# Antibody recognition of holo-[acyl-carrier-protein] synthase

The target is holo-[acyl-carrier-protein] synthase from Hydrogenobaculum sp.

Target sequence (residues cited without a prefix): MLGIDIIKNIRIAKALERFGYHFLNRVYTEYEINLCKMNVECLSGRFAAKEASIKAFSFLSIRRFSFRDFEVVKSKNGIPELRIKDAYINDFLKAQKLKPFISISHEKEFSVAVCYITKEERIC

Starting antibody Fv (heavy chain H:, light chain L:, each numbered sequentially): VH: QVQLVQSGAEVKKPGASVKVSCKAFGYTSTNLAIHWVRQAPGQGLEWVGWIAIGIGLTNYAQKFQGRVTMTRDTSISTAYMELSRLRSDDTAVYYCARFSFLTKALDIWGQGTMVTVSS VL: DIQMTQSPSSVSASVGDRVTIACRASESIDDDLNWYQQRPGKAPQLLIYAADTLESGVPSRFSGSGSGTDFTLTINSLQPEDFATYYCQQSYSVDFTFGGGTKLEIK

Predicted structure:
Amino acid sequence: MLGIDIIKNIRIAKALERFGYHFLNRVYTEYEINLCKMNVECLSGRFAAKEASIKAFSFLSIRRFSFRDFEVVKSKNGIPELRIKDAYINDFLKAQKLKPFISISHEKEFSVAVCYITKEERIC
Amino acid sequence: QVQLVQSGAEVKKPGASVKVSCKAFGYTSTNLAIHWVRQAPGQGLEWVGWIAIGIGLTNYAQKFQGRVTMTRDTSISTAYMELSRLRSDDTAVYYCARFSFLTKALDIWGQGTMVTVSS
Amino acid sequence: DIQMTQSPSSVSASVGDRVTIACRASESIDDDLNWYQQRPGKAPQLLIYAADTLESGVPSRFSGSGSGTDFTLTINSLQPEDFATYYCQQSYSVDFTFGGGTKLEIK
Repeated sequence: MLGIDIIKNIRIAKALERFGYHFLNRVYTEYEINLCKMNVECLSGRFAAKEASIKAFSFLSIRRFSFRDFEVVKSKNGIPELRIKDAYINDFLKAQKLKPFISISHEKEFSVAVCYITKEERIC
Repeated sequence: QVQLVQSGAEVKKPGASVKVSCKAFGYTSTNLAIHWVRQAPGQGLEWVGWIAIGIGLTNYAQKFQGRVTMTRDTSISTAYMELSRLRSDDTAVYYCARFSFLTKALDIWGQGTMVTVSS
Repeated sequence: DIQMTQSPSSVSASVGDRVTIACRASESIDDDLNWYQQRPGKAPQLLIYAADTLESGVPSRFSGSGSGTDFTLTINSLQPEDFATYYCQQSYSVDFTFGGGTKLEIK
């Protein structure tokens, strides 16, 4: 199950300029806001990752997902990781032995992200 | 258009504190990132820090860490900067300025507030 | 902290002259470099952002260039209202820093 999203970083800049914290609070968790410190590229990458995750998770046909169902955290190695905020969805993933993975790439104008949901293997 | 209006001039003694206000006008309901920049007489511009009014997140220049506190009142679109344990070398004009996420620059400035610290 | 070094600290010029002001960053800041104009007794005003983009209402005689660490502000055909102090400022970091300023005086 695969989702991909690409976004122009200026879309996030425009949303911040026009809607301020209303935009931030609708899309991002407090952890993500504190991590990015209002940096547009950081926020754009996480926006793309959340969109990709919404698309990938739609294949499960469980329910509609929103941005705040997902949280993009940094691992101890500084690598972005997806955290699921909904306990039922976490329980479903565990029961089905499914694990989501994300990857994020940036450049000056664009952010792109992938979310891939696959079966857990005994190696991992 | 957005306009920033600051509180009036202040005269303080060393060791006191000062609190400067910066009110935003012409903005409809969005959060503002307000920066504070000071300028001692005859000197250049010095960045003090910023506050995101809606969420209250702050970031201070290391030089001011422990002496500066930035707060806000979202109901009146006002940011505040408080500087404690004042010294004579804190005498400066203190500006507030709006950060634009589109330009990554300080595109709107308040008129400045003169703070004089003298015995 | 990213240090911003401006040169010269002052320059004397005549109306109609061409003036160039330099700004150097201690590390690469991409094109996240802004220029401000401050007239005597006034607040600074944004002149140029993203190294080379003029703010709305800024006359075309102003131009900016550079990326990485080395940046310039150029004023072609100076006018009487251009005699002011000019500051560069980096917005690459969340901790902003200004250059020391360049005072442009009438000869």

All structures and effects described here are model predictions, untested by experiment.

## Trial 1

The variant with H:p.Thr30Asn, H:p.Asn31Thr, H:p.Ser100Thr and H:p.Phe101Tyr is predicted to lose much of its affinity. In the starting CDR-H3 loop, H:Ser100 hydrogen-bonds to Glu17, while H:Phe101 lies against nonpolar Ala13, Leu16, Met38 and Val40. The variant cannot be placed reliably, which leaves the cause open. The starting antibody remains the working design.

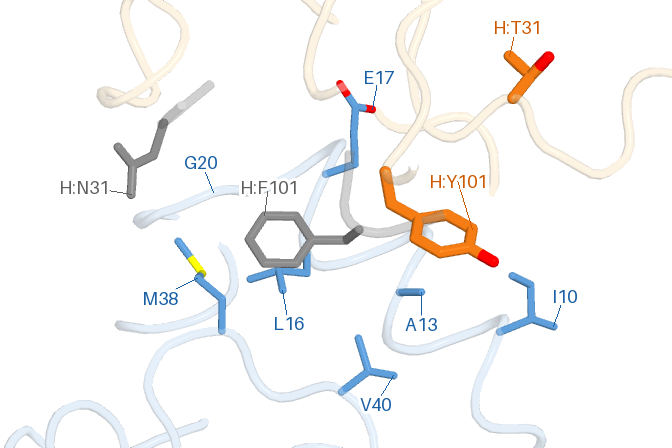
H:p.Phe101Tyr and H:p.Asn31Thr, old side chains gray and new orange, with target residues including Glu17, Gly20 and Met38 in blue. Each close-up shows one of several predicted models, with close polar atoms joined by dashes; the description keeps to bonds found in a majority of the models.

## Trial 2

For H:p.Ser29Val, H:p.Thr30Asn, H:p.Phe101Tyr and L:p.Val94Asn, predicted binding is flat. H:Tyr101 keeps the old ring's contacts except Val40, and L:Asn94 hydrogen-bonds to the backbone of Cys36, Met38 and Asn39. Meanwhile Glu17 loses its bonds to H:Tyr27 and H:Arg98, so gains and losses may cancel. Nothing is kept.

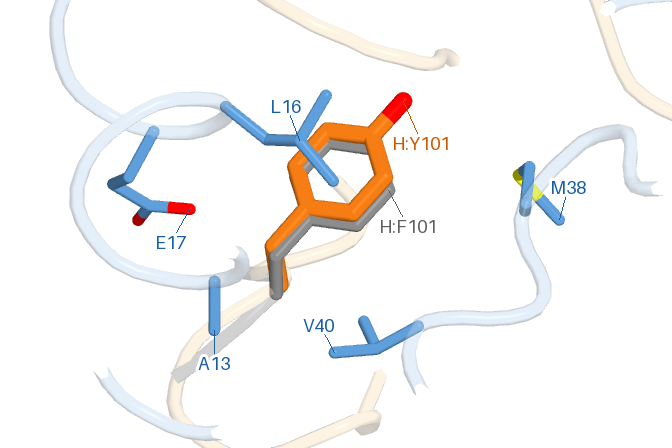
H:p.Phe101Tyr with target Ala13, Leu16, Glu17, Met38 and Val40.

## Trial 3

H:p.Thr30Asn, L:p.Asp52Ser and L:p.Val94Asn probably make no real difference to computed affinity. Only L:Asn94 engages the target, still resting on Lys37 and adding a hydrogen bond to the Cys36 backbone. H:Asn31 gains bonds to the target backbone, but H:Tyr27 and H:Arg98 again release Glu17. The working design stands.

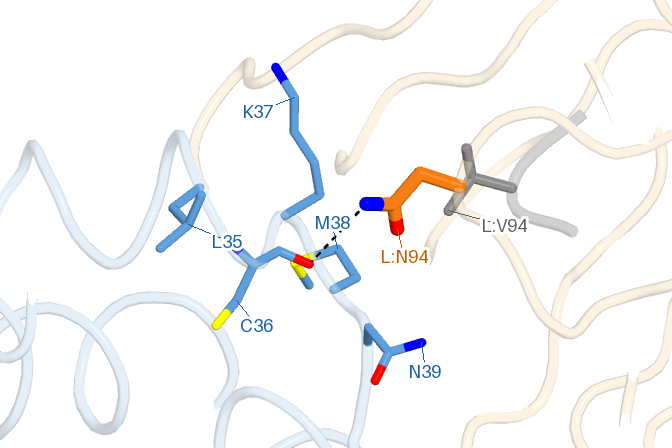
L:p.Val94Asn with target Leu35 through Asn39.

## Trial 4

H:p.Asn31Thr with H:p.Phe101Tyr appears detrimental to modelled binding and is dropped. The original residues meet Gly20 and the nonpolar patch around Leu16, respectively. With no dependable structure for the variant, contacts cannot assign the loss to either replacement.

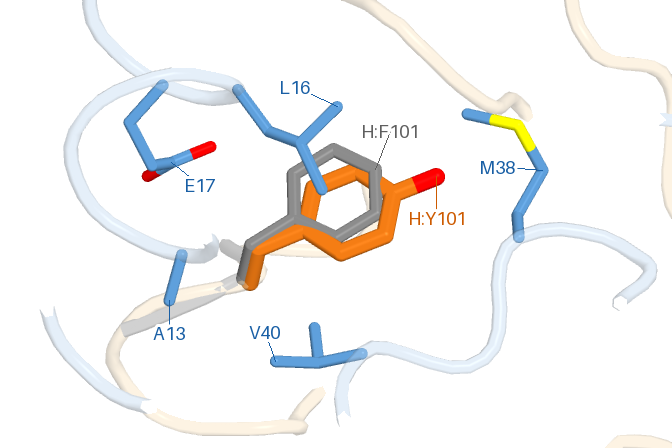
H:p.Phe101Tyr with target Ala13, Leu16, Glu17, Met38 and Val40.

## Trial 5

The combination of H:p.Phe99Tyr, L:p.Asp95Asn and L:p.Phe96Leu is predicted to be favorable for binding. None of these CDR3 positions touches the target consistently, before or after, suggesting an indirect effect on loop shape. H:Lys104 gains a salt bridge to Glu41, and H:Asp107 no longer sits near the like charge of Glu17, although H:Tyr27 loses its hydrogen bond. All three replacements enter the working design.

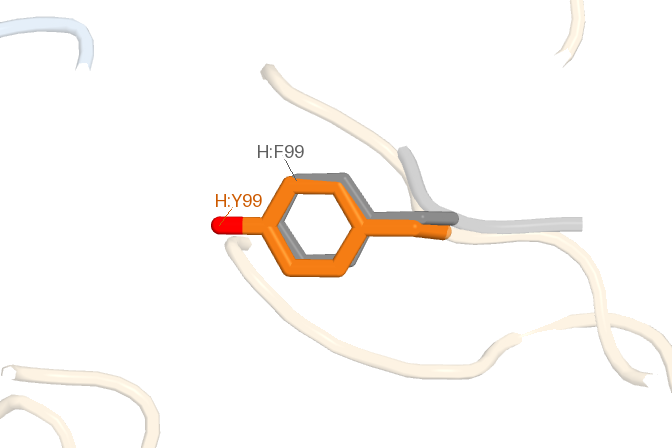
H:p.Phe99Tyr, with no target residue near enough to show.

## Trial 6

The variant with H:p.Arg98Glu and L:p.Val94Leu suffers a large loss of predicted affinity and is discarded. Beforehand, H:Arg98 grazes Glu17 and L:Val94 rests on Lys37. A glutamate near Glu17 could be repelled, but the variant's placement is too uncertain to confirm this.

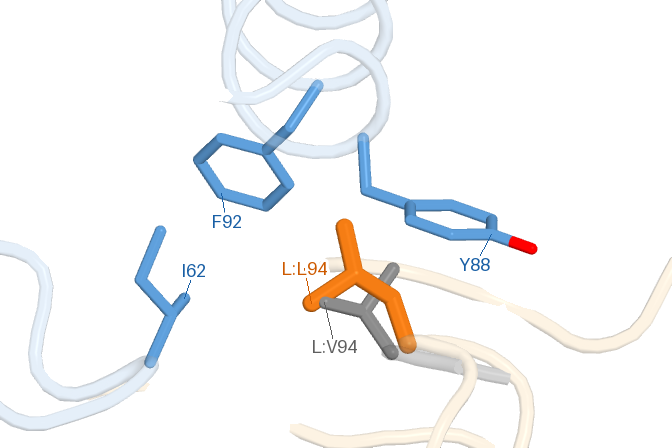
L:p.Val94Leu, with the old binder superimposed on the new pose, and target Ile62, Tyr88 and Phe92.

## Trial 7

With H:p.Thr30Asn, H:p.Ile53Met and H:p.Asp107Glu, computed binding is level. Where H:Thr30 only brushes Tyr21, H:Asn30 forms a backbone hydrogen bond with it and also bonds to His22. The other two positions stay off the target. The added contacts bring no evident net benefit, and nothing is retained.

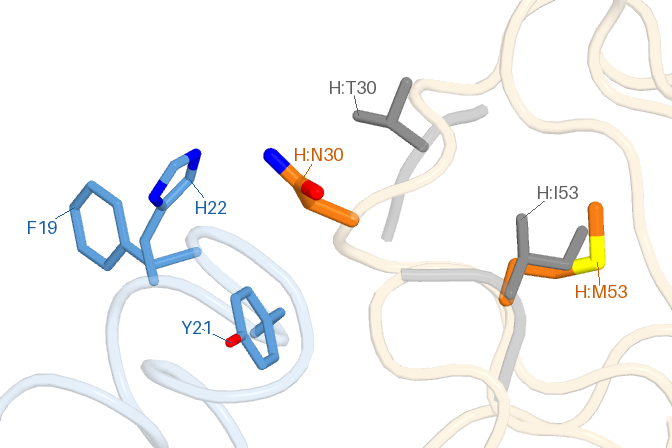
H:p.Thr30Asn and H:p.Ile53Met with target Phe19, Tyr21 and His22.

## Trial 8

H:p.Ser29Val, H:p.Asn31Thr, H:p.Ala33Leu and H:p.Phe101Tyr together give a predicted gain in affinity, and all join the working design. H:Thr31 trades a hydrogen bond to the Arg18 backbone for packing against Phe19. H:Tyr101 keeps the whole nonpolar patch and now also leans on Glu17.

The replacements at H:31 and H:101 are the pair that fares poorly in trial 4, so context evidently matters. H:Val29 and H:Leu33 make no lasting target contact, but they or the trial 5 replacements may help position the loops.

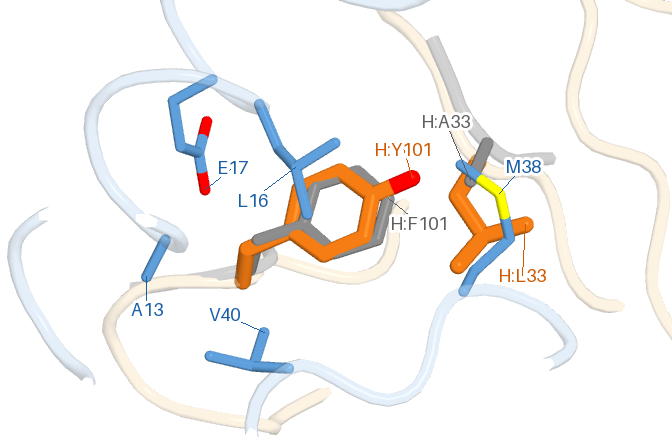
H:p.Phe101Tyr and H:p.Ala33Leu with target Ala13, Leu16, Glu17, Met38 and Val40.

## Trial 9

H:p.Ser100Asn, L:p.Asp31Asn and L:p.Val94Asn appear jointly detrimental to predicted binding and are not kept. The hydrogen bond from H:100 to Glu17 disappears, and the salt bridge from L:31 to Lys108 becomes a hydrogen bond. L:Asn94 only skims Lys37 and Asn39, and H:Lys104 releases Glu41. These losses plausibly add up.

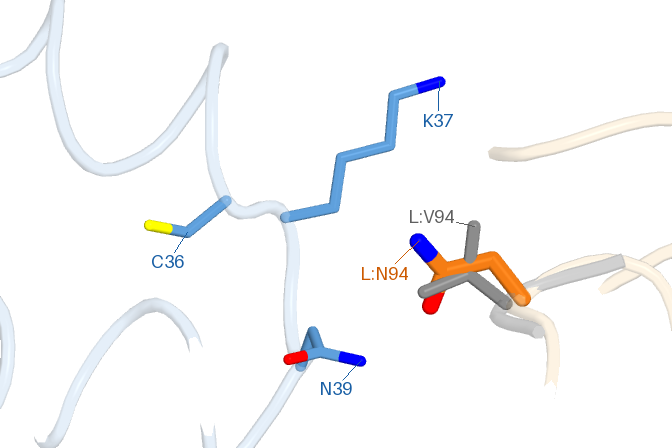
L:p.Val94Asn with target Cys36, Lys37 and Asn39.

## Trial 10

The set H:p.Ser100Asn, H:p.Lys104His, L:p.Asp32Glu and L:p.Val94Tyr is strongly unfavorable for modelled binding and is rejected. It alters partners of Glu17, Glu41, Lys108 and Lys37 at once. Histidine, mostly uncharged, would substitute poorly for lysine in a salt bridge, but no credible complex emerges to test that explanation.

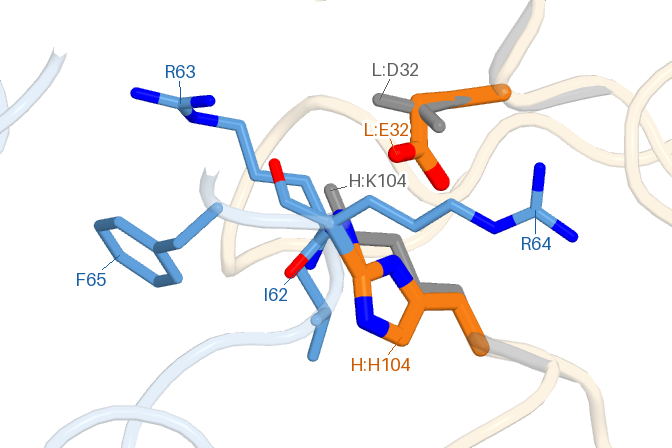
H:p.Lys104His and L:p.Asp32Glu, with the old binder superimposed on the new pose, and target Ile62 through Phe65.

## Trial 11

The variant with H:p.Arg98Ala, H:p.Ser100His, H:p.Tyr101Trp and H:p.Leu102Arg is expected to lose affinity sharply. In the working design, which stays unchanged, H:100 to H:102 all hydrogen-bond to Glu17, and H:Leu102 also covers Ile10, Ala13 and Lys14. Larger side chains may crowd this helix, and arginine may repel Lys14, though the variant's binding geometry is unresolved.

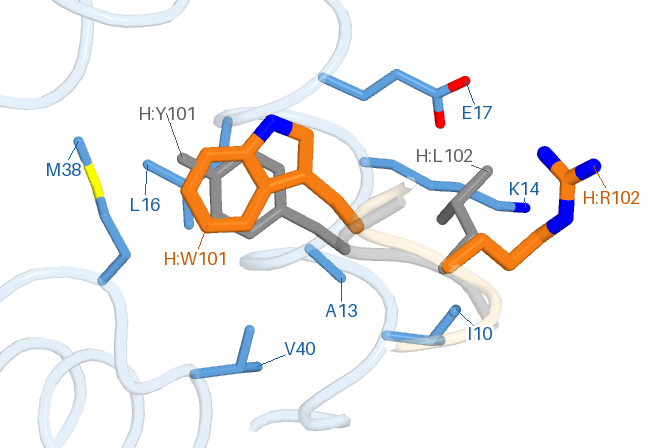
H:p.Tyr101Trp and H:p.Leu102Arg with target residues including Ala13, Lys14, Glu17 and Met38.

## Trial 12

For H:p.Thr31Asp and H:p.Leu102Ile, predicted binding is slightly up, and both are adopted. H:Asp31 keeps Gly20 but loses Phe19. H:Ile102 covers the same helical face as the similarly nonpolar leucine, without the backbone hydrogen bond to Glu17. These contacts do not explain the small gain.

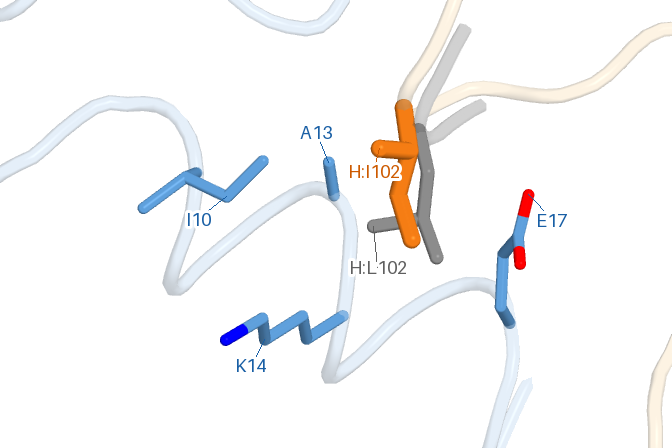
H:p.Leu102Ile with target Ile10, Ala13, Lys14 and Glu17.

## Trial 13

H:p.Thr30Asn, H:p.Asp31Thr and H:p.Ser100Thr probably leave modelled affinity much as it is. H:Thr100 lacks serine's hydrogen bond to Glu17. In possible compensation, H:Asn30 bonds to the Phe19 backbone, H:Thr31 rests against Glu17, and the H:Ile102 backbone bonds to Glu17. The working design stands.

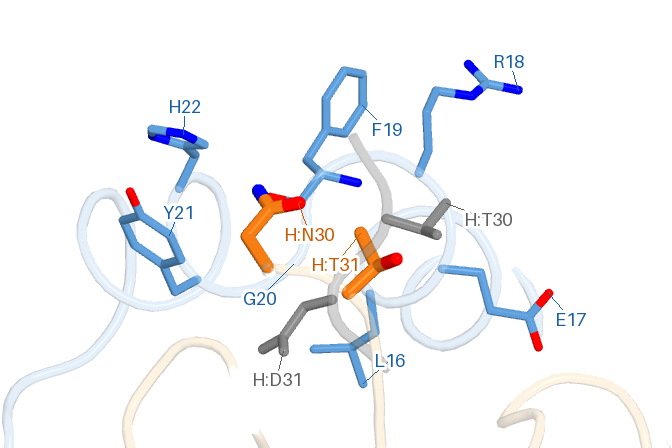
H:p.Asp31Thr and H:p.Thr30Asn with target Leu16 through His22.

## Trial 14

H:p.Ile55Asn with L:p.Asp31Asn appears inconsequential for computed binding and is not adopted. The packing of H:Ile55 against Tyr21, Leu24 and Met38 largely fades, and the salt bridge to Lys108 again becomes a hydrogen bond. Either these contacts contribute little, or a new bond from H:Asp31 to the Tyr21 backbone offsets their loss.

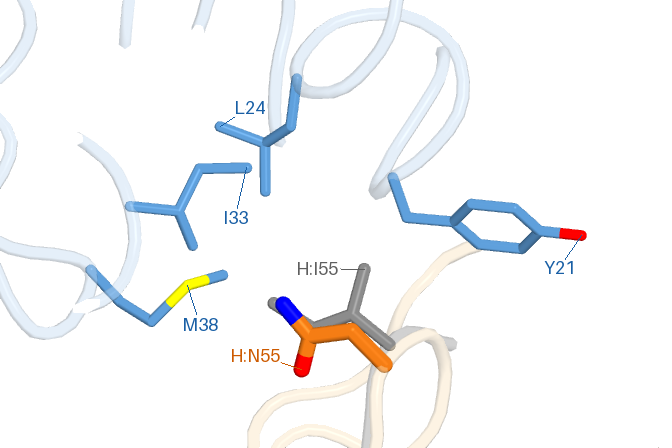
H:p.Ile55Asn with target Tyr21, Leu24, Ile33 and Met38.

## Trial 15

The combination of H:p.Thr30Arg, H:p.Gly54Val and L:p.Asp32Glu is unfavorable for predicted binding and is set aside. Yet each residue gains contacts: H:Arg30 bonds to the backbone of Glu17 and Arg18, H:Val54 settles against Tyr21, and L:Glu32 pairs with Lys108. The cost may come from L:Glu32 approaching the like-charged Glu41, or from rearranged packing around Lys37 and Met38.

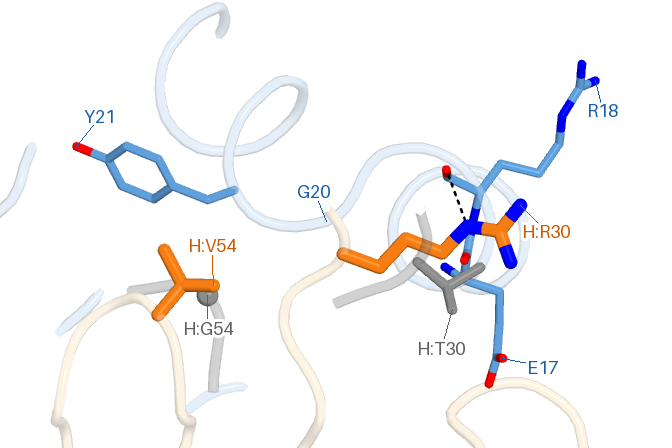
H:p.Thr30Arg and H:p.Gly54Val with target Glu17, Arg18, Gly20 and Tyr21.

## Trial 16

The variant with H:p.Thr30Glu, H:p.Trp50Glu, H:p.Ser100Asn and L:p.Asp32Gln loses a great deal of computed affinity and is discarded. It exchanges the broad ring lying against Lys37 and Met38 for a charged group, and removes the serine that bonds to Glu17. Either could be costly, but no trustworthy structure separates the effects.

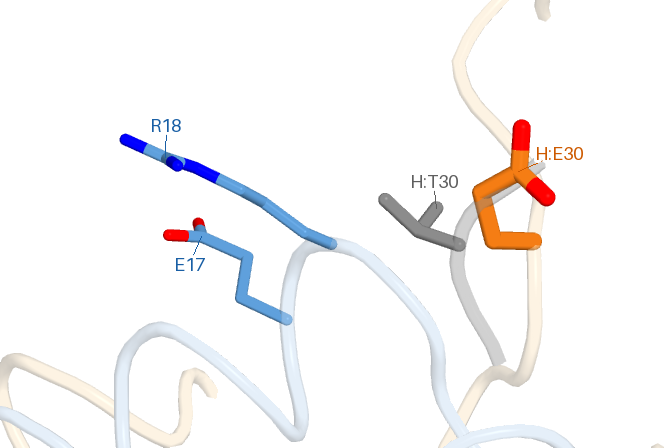
H:p.Thr30Glu with target Glu17 and Arg18.

## The resulting design

The best design is the working design from trial 12, which also carries replacements from trials 5 and 8. It is predicted to bind far better than the starting antibody, with moderate confidence in the modelled interface.

Final sequence: VH: QVQLVQSGAEVKKPGASVKVSCKAFGYTVTDLLIHWVRQAPGQGLEWVGWIAIGIGLTNYAQKFQGRVTMTRDTSISTAYMELSRLRSDDTAVYYCARYSYITKALDIWGQGTMVTVSS VL: DIQMTQSPSSVSASVGDRVTIACRASESIDDDLNWYQQRPGKAPQLLIYAADTLESGVPSRFSGSGSGTDFTLTINSLQPEDFATYYCQQSYSVNLTFGGGTKLEIK

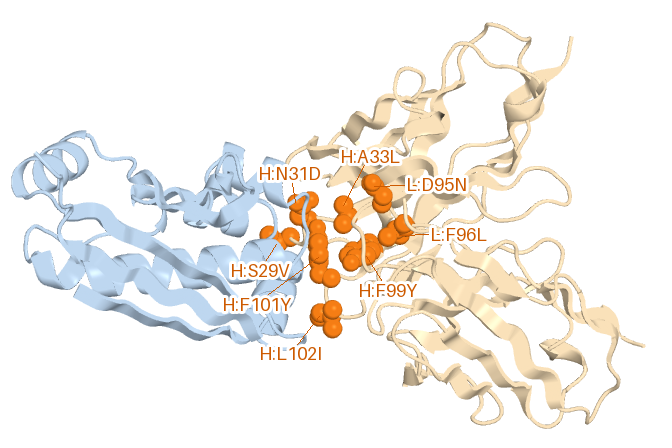
The whole final complex, with the target pale blue, the binder pale orange and side chains that differ from the start as orange spheres.

## What the target wants from a binder

The predictions favor a CDR-H3 fitted to the helix around Glu17. This means a small hydrogen-bond donor at H:100, tyrosine or phenylalanine at H:101 against Ala13, Leu16, Met38 and Val40, and a branched aliphatic residue at H:102 over Ile10 and Lys14.

Beside this core, the favored design surrounds Met38 with nonpolar H:Trp50, H:Ala52, H:Ile55 and H:Leu57. It sets L:Val94 against Lys37, H:Asp31 against Gly20 and L:Asp31 opposite Lys108, although asparagine is tolerated at H:55 and L:31. Residues outside the contact surface matter too: H:Tyr99, L:Asn95 and L:Leu96 help as a group.

The predictions disfavor variants with asparagine at H:100, bulkier residues across H:100 to H:102, glutamate at H:50, H:98 or L:32, or leucine or tyrosine at L:94. Each warning comes from combined replacements, so individual blame is uncertain. Extra peripheral hydrogen bonds, as from H:30, accompany no predicted gain, which argues for preserving the fit around Glu17 and Met38 first.